Scientist: Which surface of the target does this binder cover? The target is an SRPBCC family protein from Paradevosia shaoguanensis, possibly one domain of it, and the binder is a minibinder built from helices.
Target sequence: MSEKPDFVVETYIRTTPKALWDALVNPDKTELYYYGGRVTSDFKVGSRYWFPDDKGGVMLDGEIVEIVPEKRLVTTFLAAWAPDKPATRVAYDIAPMGDVCKLTITHYEYEKAAPGVVGGWQLILAGLKTYLETGKPLNVPMPA
Starting binder sequence: SDEELVEEIYEMLKKYFPKLSDDAARELAKLALRFFKENYTEDEIREIVEDILEDIAKGRNRAKGPLSRALFFFLYEEIMKELRQ

Predicted structure:
């Protein structure tokens, strides 16, 4: 396996670019769909972009590489549980389509990142879509 | 020590999921320990991991913090993948 593929996922959300952008950069919103994590950044090119753990440590670290409000966010990605792996890049692209936005997440060279990122993105995106369309967080119940 | 914690997590994995192969359980124990930075004590790690494994085995999820939720999802997916082979 000599190639390092990208992971690309697209989803369609009944929302506005402003609301979707807010959900990506607002810690009050990320905490509803991103593992309970509150995103932390100055949201300027070169600033740190990170999610704390529950004790003031770092769950996910990174840096803002590119930012165009309501359109595009590019960050680096370094998970706490893979500290010996190189940082990878993640791009979020918002394309308005009337009363719907298409959100595309591209995780470049995702196999270099921490284990489990594909399933993690699928869960995160499901939570984001559920919150933006219903006003309620996705809480996948576990059977008793 | 890290080696002691890996062994304890391995034993928990075999306790709750005895059909996991020894190699899979040991690898998952090593990976699970890597989720915790220095701000977690050994007792906290034991409690969090055992609660997560018990929850997975009983079909529930009590994880509250971001790291615990990420670890729950990671372990759930890996354990189910191993058991379905």

Colleague: It covers a patch made mostly of loops. On the target, Tyr35 and Gly37 lie near an acidic stretch, Asp53 and Asp54, followed by Lys55 and Met59. Trp81 offers a broad aromatic face with Asp84 close by, and Pro115, Gly119, Gly120, Leu123 and Met142 complete the patch. The binder's fourth helix supplies much of the contact, through Pro66, Arg69, Ala70, Phe73, Phe74 and Tyr76. Its second helix brings Arg34 and Phe35 to Trp81, the next loop brings Asn39 and Tyr40 to the acidic stretch, and Glu44 forms a salt bridge with Lys55. All of this is modelled: the structures and the binding outcomes alike are computed, and none has been measured.

Scientist: Start with Leu67Met, near the beginning of the binder's fourth helix. Is this mutant predicted to bind the target more weakly than the parent sequence, or more strongly?

Colleague: Probably neither; the two are predicted to be roughly equal, so Leu67 stays. Leucine makes only light contact with the target's Asp53, Asp54 and Met59. Methionine sits more firmly against Asp53, and its backbone hydrogen-bonds to Asp54. Both side chains are flexible, hydrophobic and similar in size, which may be why the exchange changes so little.

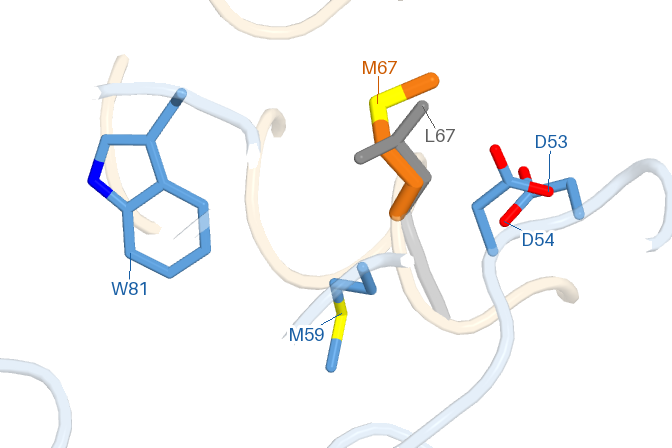
Close-up of Leu67Met, with the old side chain in gray, the new one in orange and the target's Asp53, Asp54, Met59 and Trp81 in blue. Only one of the repeated predictions is pictured each time, with dashes for its possible hydrogen bonds; only those that persist from model to model count as bonds in the text.

Scientist: Now Arg69Tyr, on the same helix. Is it affinity-enhancing, affinity-reducing or neutral toward the target, by prediction?

Colleague: Neutral, by prediction, and the parent sequence keeps Arg69. Arginine lies against the target's Tyr35, and so does the tyrosine that replaces it. Around it, Tyr40 and Leu67 gain contacts with the target, while Asn39 loses its backbone hydrogen bond to Lys55 and Pro66 loses touch with Asp54. A long arginine and an aromatic ring can both cover a tyrosine, which may explain the even result.

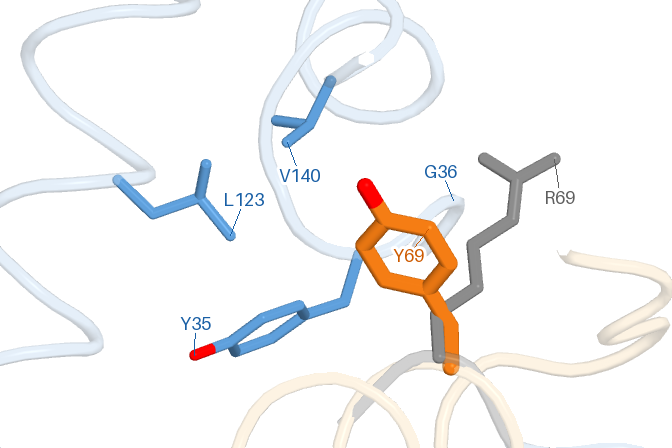
Close-up of Arg69Tyr, with the target's Tyr35, Gly36, Leu123 and Val140.

Scientist: How does Pro66Lys, at the start of that helix, affect the binder compared with the parent sequence?

Colleague: It probably underperforms the parent by a wide margin, so Pro66 remains. In the parent, proline nestles among the target's Gly37, Asp53, Asp54 and Met59. With lysine there, the model finds no dependable placement for the residue against the target. Lysine's charge ought to suit the nearby aspartates, so charge alone doesn't explain the loss. Its longer, more flexible chain may simply not fit where compact proline does.

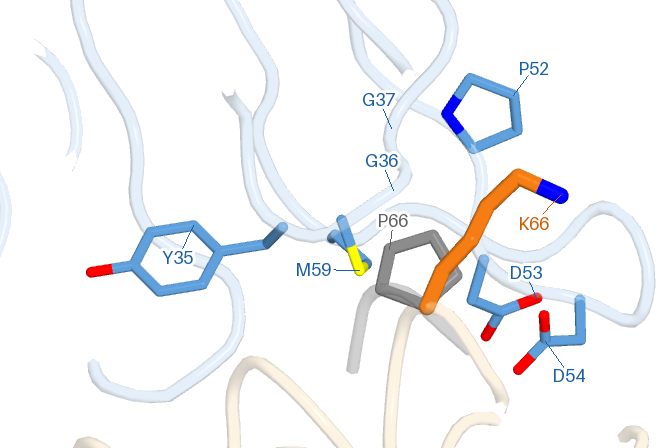
Close-up of Pro66Lys, with the target's Tyr35, Gly36, Gly37, Pro52, Asp53, Asp54 and Met59.

Scientist: Take Tyr40Gln, in the loop after the second helix. Is this mutant expected to be a weaker or a stronger binder?

Colleague: A weaker one, by prediction, and the mutation is not kept. Tyr40 lies against the target's Asp53 and Lys55 and hydrogen-bonds to Asp54. Glutamine keeps only the contact with Lys55. Elsewhere, Asn39 loses its backbone hydrogen bond to Lys55 and Phe73 loses Gly120, while Pro66 picks up Tyr35. Glutamine is polar but has no aromatic ring, so it probably covers this stretch less well.

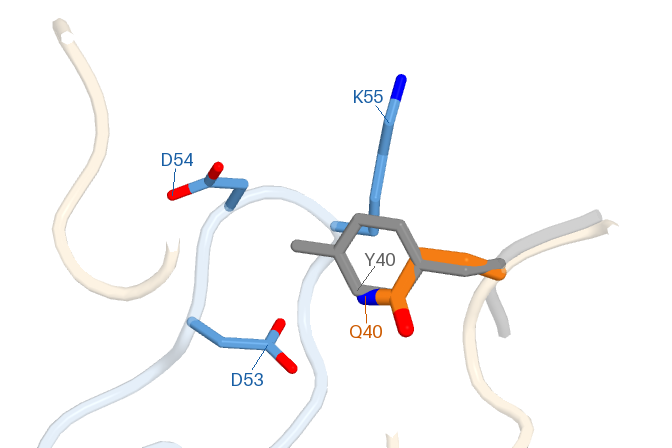
Close-up of Tyr40Gln, with the target's Asp53, Asp54 and Lys55.

Scientist: Phe73Asn puts a small polar side chain in the middle of the fourth helix. Is it predicted to be affinity-enhancing, affinity-reducing or neutral?

Colleague: Affinity-enhancing, by prediction, so Asn73 joins the parent sequence. Phenylalanine rests on the target's Gly119, Gly120 and Leu123. Asparagine gives up the glycines but stays against Leu123 and hydrogen-bonds to Tyr35. Nearby, Lys37 now reaches Ala80 and Leu67 reaches Trp81. A likely reason is that asparagine can hydrogen-bond through its side chain, which phenylalanine cannot.

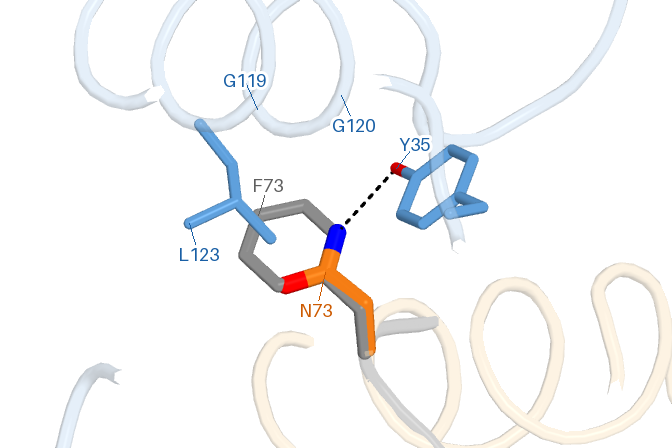
Close-up of Phe73Asn, with the target's Tyr35, Gly119, Gly120 and Leu123.

Scientist: With Asn73 in place, consider Gly65Lys, in the loop just before the fourth helix. How does it compare with the parent?

Colleague: It probably falls far short of the parent, and Gly65 stays. Glycine only grazes the target's Tyr35 and Asp54, so little direct contact is at stake. Yet the model cannot place the lysine with any confidence. Glycine has no side chain, and a long one may not be accommodated this close to the target.

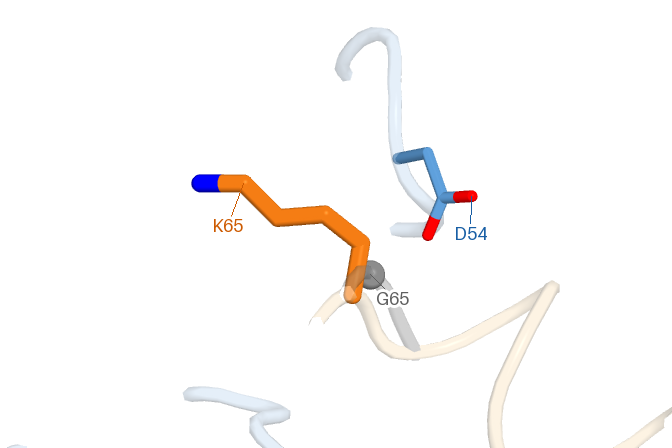
Close-up of Gly65Lys, with the target's Asp54.

Scientist: And Ser68Phe, in the first turn of the fourth helix? Is it predicted to be weaker or stronger than the parent?

Colleague: Much weaker, by prediction, so Ser68 is retained. Serine hydrogen-bonds to the target's Asp54 through both its backbone and its side chain. Phenylalanine gets no reliable position in the model. It is far larger, and its side chain cannot hydrogen-bond, so it is probably a poor substitute beside an acidic residue.

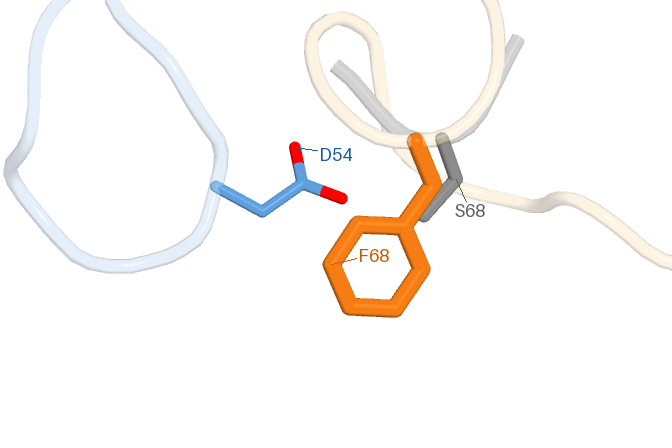
Close-up of Ser68Phe, with the target's Asp54.

Scientist: Back to position 67, this time with Leu67Phe. How do the predictions classify it?

Colleague: Affinity-reducing, and strongly so by prediction; the parent sequence keeps leucine. In the current parent, Leu67 lies against the target's Asp53 and Trp81, and its backbone hydrogen-bonds to Asp54. The phenylalanine has no trustworthy placement. Methionine was tolerated here in the starting design, so the trouble may lie in the rigid bulk of the ring rather than in hydrophobicity.

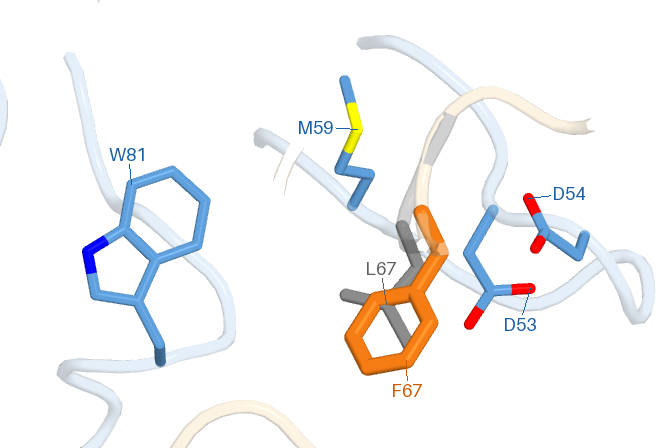
Close-up of Leu67Phe, with the target's Asp53, Asp54, Met59 and Trp81.

Scientist: Glu77Gln removes a negative charge further along the fourth helix. How does it affect the binder?

Colleague: It probably outperforms the parent, so Gln77 is carried forward beside Asn73. Glu77 has no lasting contact with the target. Gln77 settles against Gly119, and its side chain hydrogen-bonds to that glycine's backbone; the side chain of Asn73 now does the same. Glutamine keeps glutamate's length and polarity without the charge, which may make it a better partner for a backbone.

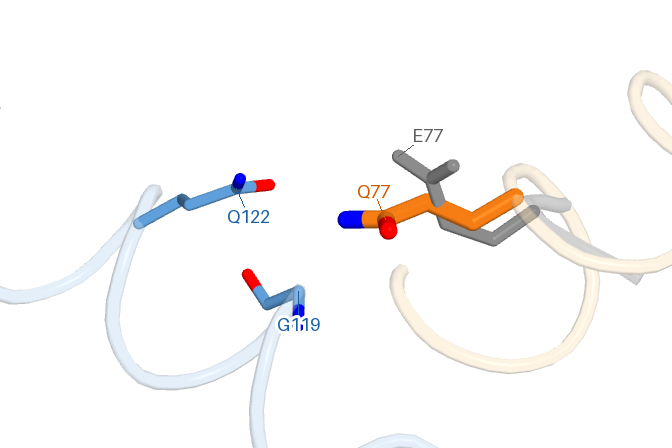
Close-up of Glu77Gln, with the target's Gly119 and Gln122.

Scientist: What about its neighbor, Tyr76Lys? Is the mutant predicted to be a weaker or a stronger binder than the new parent?

Colleague: A weaker one, by prediction, and Tyr76 stays. Tyrosine touches the target's Pro143 only lightly, and lysine holds no steady contact at all. Lys37 also loses Ala80, and Asn39 loses its hydrogen bond to Asp53, although Tyr40, Pro66 and Leu67 each gain a contact with Asp53. Lysine lacks the aromatic surface that can rest on a proline, which may account for part of the drop.

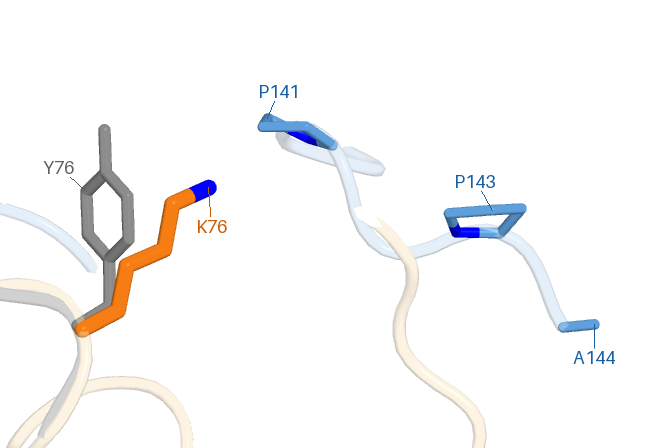
Close-up of Tyr76Lys, with the target's Pro141, Pro143 and Ala144.

Scientist: Moving to the second helix, is Phe35Leu predicted to be enhancing, reducing or neutral?

Colleague: Affinity-reducing, by prediction, so Phe35 remains. Both the old and the new side chain lie against the target's Trp81. However, Arg34 lets go of Trp81 and Lys37 loses Ala80, while Pro66 and Leu67 gain contacts around Asp53 and Met59. Leucine is smaller and not aromatic, so it may cover the tryptophan less completely.

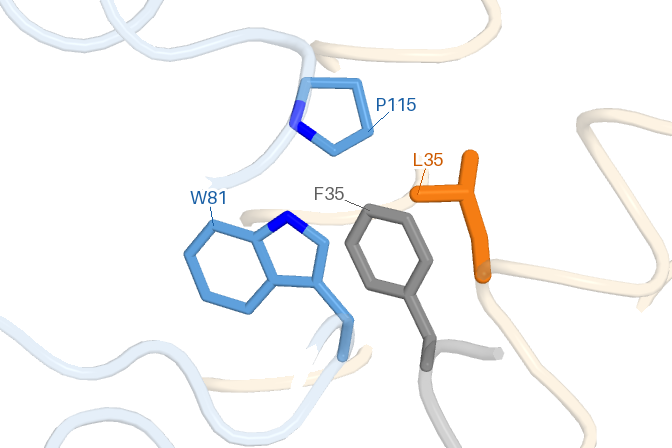
Close-up of Phe35Leu, with the target's Trp81 and Pro115.

Scientist: Phe72Ile exchanges one hydrophobic side chain for another on the fourth helix. How does it compare with the parent?

Colleague: It probably underperforms badly, and the parent sequence is unchanged. The local contacts don't explain this: Phe72 has no steady partner on the target, whereas Ile72 sits against Met142. Losses appear elsewhere, with Arg34 leaving Trp81 and Lys37 leaving Ala80, but Glu38, Pro66 and Leu67 gain contacts. A new hydrophobic contact evidently does not guarantee a better prediction.

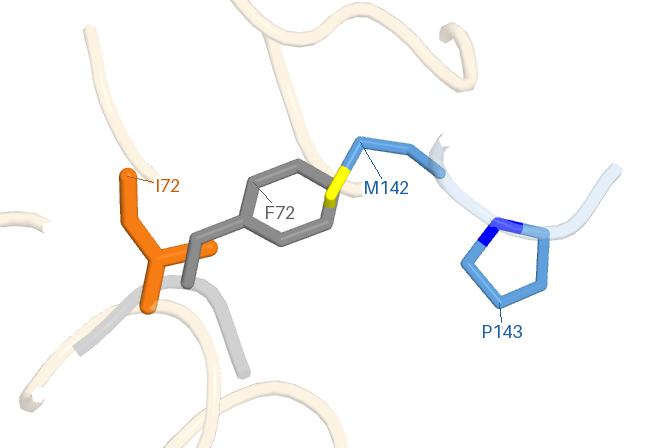
Close-up of Phe72Ile, with the target's Met142 and Pro143.

Scientist: Then try Phe72Gln, a polar choice at that position. Is it predicted to be weaker or stronger?

Colleague: Stronger, by prediction, so Gln72 joins Asn73 and Gln77 in the parent sequence. Glutamine barely brushes the target's Met142. Elsewhere, the side chain of Asn61 gains a hydrogen bond to the backbone of Val140. A polar residue may suit a spot with so little firm contact, but that doesn't explain why isoleucine fares so much worse than phenylalanine. The contacts leave this position only partly understood.

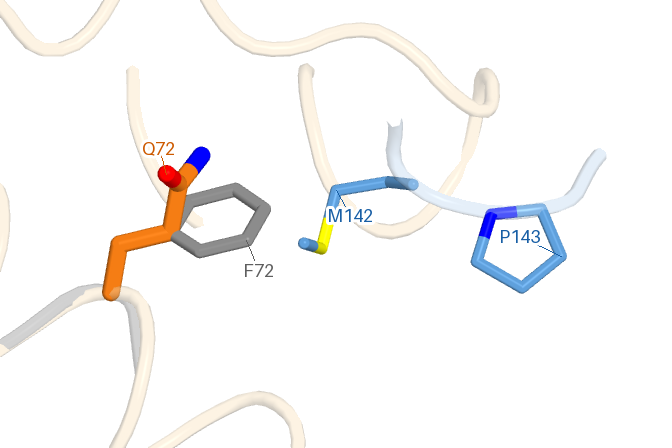
Close-up of Phe72Gln, with the target's Met142 and Pro143.

Scientist: Consider Leu67Ala, which trims the side chain at 67. Is it predicted to be enhancing, reducing or neutral?

Colleague: Affinity-reducing, by a large predicted margin, so leucine stays. Leu67 lies against the target's Asp53 and Trp81, with a backbone hydrogen bond to Asp54. Alanine loses that bond and Trp81, keeping only faint contact with Asp53, Asp54 and Met59. Lys37 and Asn39 lose contacts too, and a regained salt bridge from Arg34 to Asp84 does not make up for it. Alanine is probably too short to fill the space.

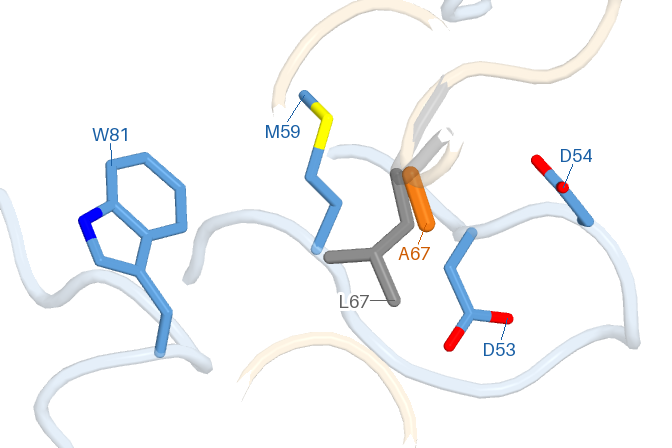
Close-up of Leu67Ala, with the target's Asp53, Asp54, Met59 and Trp81.

Scientist: Pro66Leu revisits the start of the helix with a hydrophobic side chain. How does it affect the binder?

Colleague: It probably underperforms the parent by a wide margin, so Pro66 is kept. Proline here touches the target's Tyr35, Gly37, Asp54 and Met59, and the model gives leucine no settled position among them. Lysine met the same fate, so neither charge nor greasiness rescues the site. Proline's compact, rigid shape may be what fits.

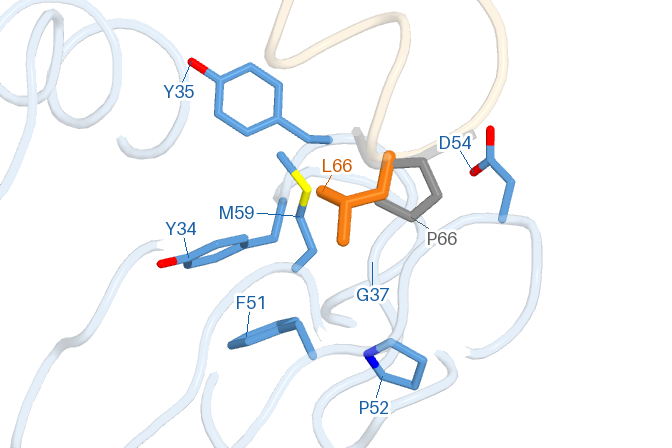
Close-up of Pro66Leu, with the target's Tyr34, Tyr35, Gly37, Phe51, Pro52, Asp54 and Met59.

Scientist: On the third helix, is Ile56Tyr predicted to weaken or strengthen binding?

Colleague: To weaken it greatly, by prediction, and Ile56 stays. This happens even though tyrosine rests on the target's Met142 and Pro143, where isoleucine only skims Met142. Meanwhile Lys37 loses Ala80 and Asn39 loses its hydrogen bond to Asp53, though Tyr40, Pro66 and Leu67 gain contacts with Asp53. The larger ring may push the binder slightly out of place, but the contacts alone don't settle it.

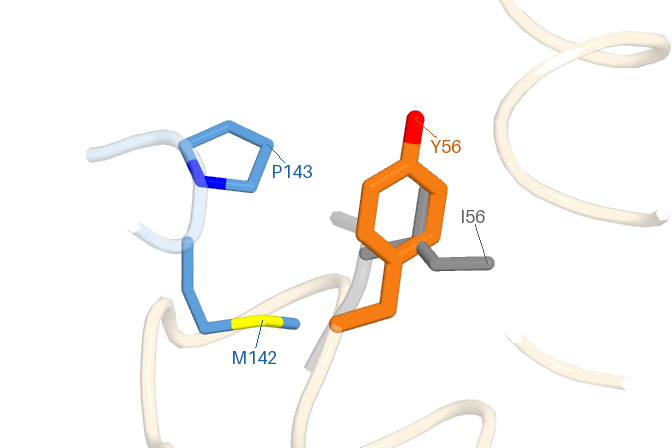
Close-up of Ile56Tyr, with the target's Met142 and Pro143.

Scientist: And Ala70Val, a small increase in size on the fourth helix? How is it predicted to compare?

Colleague: Affinity-reducing, by prediction, so Ala70 is retained. Alanine sits against the target's Tyr35 and Trp81. Valine keeps both and adds Met59, yet the prediction is still worse. The extra bulk may crowd a snug spot, though the contacts themselves show no loss.

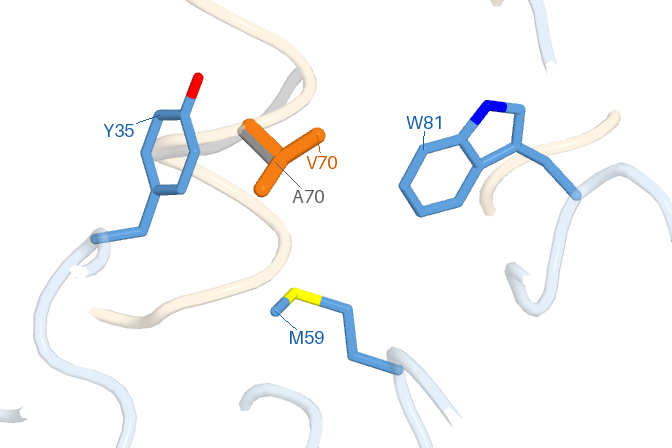
Close-up of Ala70Val, with the target's Tyr35, Met59 and Trp81.

Scientist: Which sequence is the overall best, then?

Colleague: The one carrying Phe72Gln/Phe73Asn/Glu77Gln, all on the fourth helix. Together they are predicted to give far better binding than the starting design, and the modelled interface is confident.
Final binder sequence: SDEELVEEIYEMLKKYFPKLSDDAARELAKLALRFFKENYTEDEIREIVEDILEDIAKGRNRAKGPLSRALQNFLYQEIMKELRQ

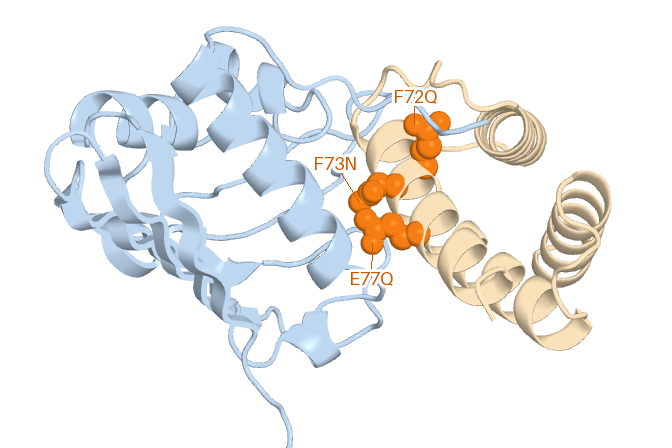
The whole final complex, with the target in pale blue, the binder in pale orange and the side chains that differ from the start as orange spheres.

Scientist: What does this target want from a binder?

Colleague: The predictions favor a close-fitting fourth helix. Where it begins, beside the target's Tyr35, Asp53 and Asp54, they favor glycine at 65, proline at 66 and serine at 68; every replacement tried there looks much worse. Position 67 favors a flexible, medium-sized hydrophobic chain: leucine and methionine come out level, while alanine is apparently too small and phenylalanine too bulky. Position 70 favors alanine over valine.

Further along, near Gly119, uncharged polar side chains do well: asparagine at 73 and glutamine at 77. Glutamine is also favored at 72, for reasons that stay uncertain. Aromatic residues are favored at 35 against Trp81, at 40 over the acidic stretch and at 76 near Pro143. Position 69 accepts arginine or tyrosine against Tyr35.

Arg34, Lys37, Asn39, Glu44 and Phe74 also make modelled contacts, but no mutation tests them directly. What the predictions advise against is bulk where the fit is tight, and trusting an added contact by itself: Phe72Ile, Ile56Tyr and Ala70Val all gain one at the mutated position, and all three are still predicted to be weaker binders.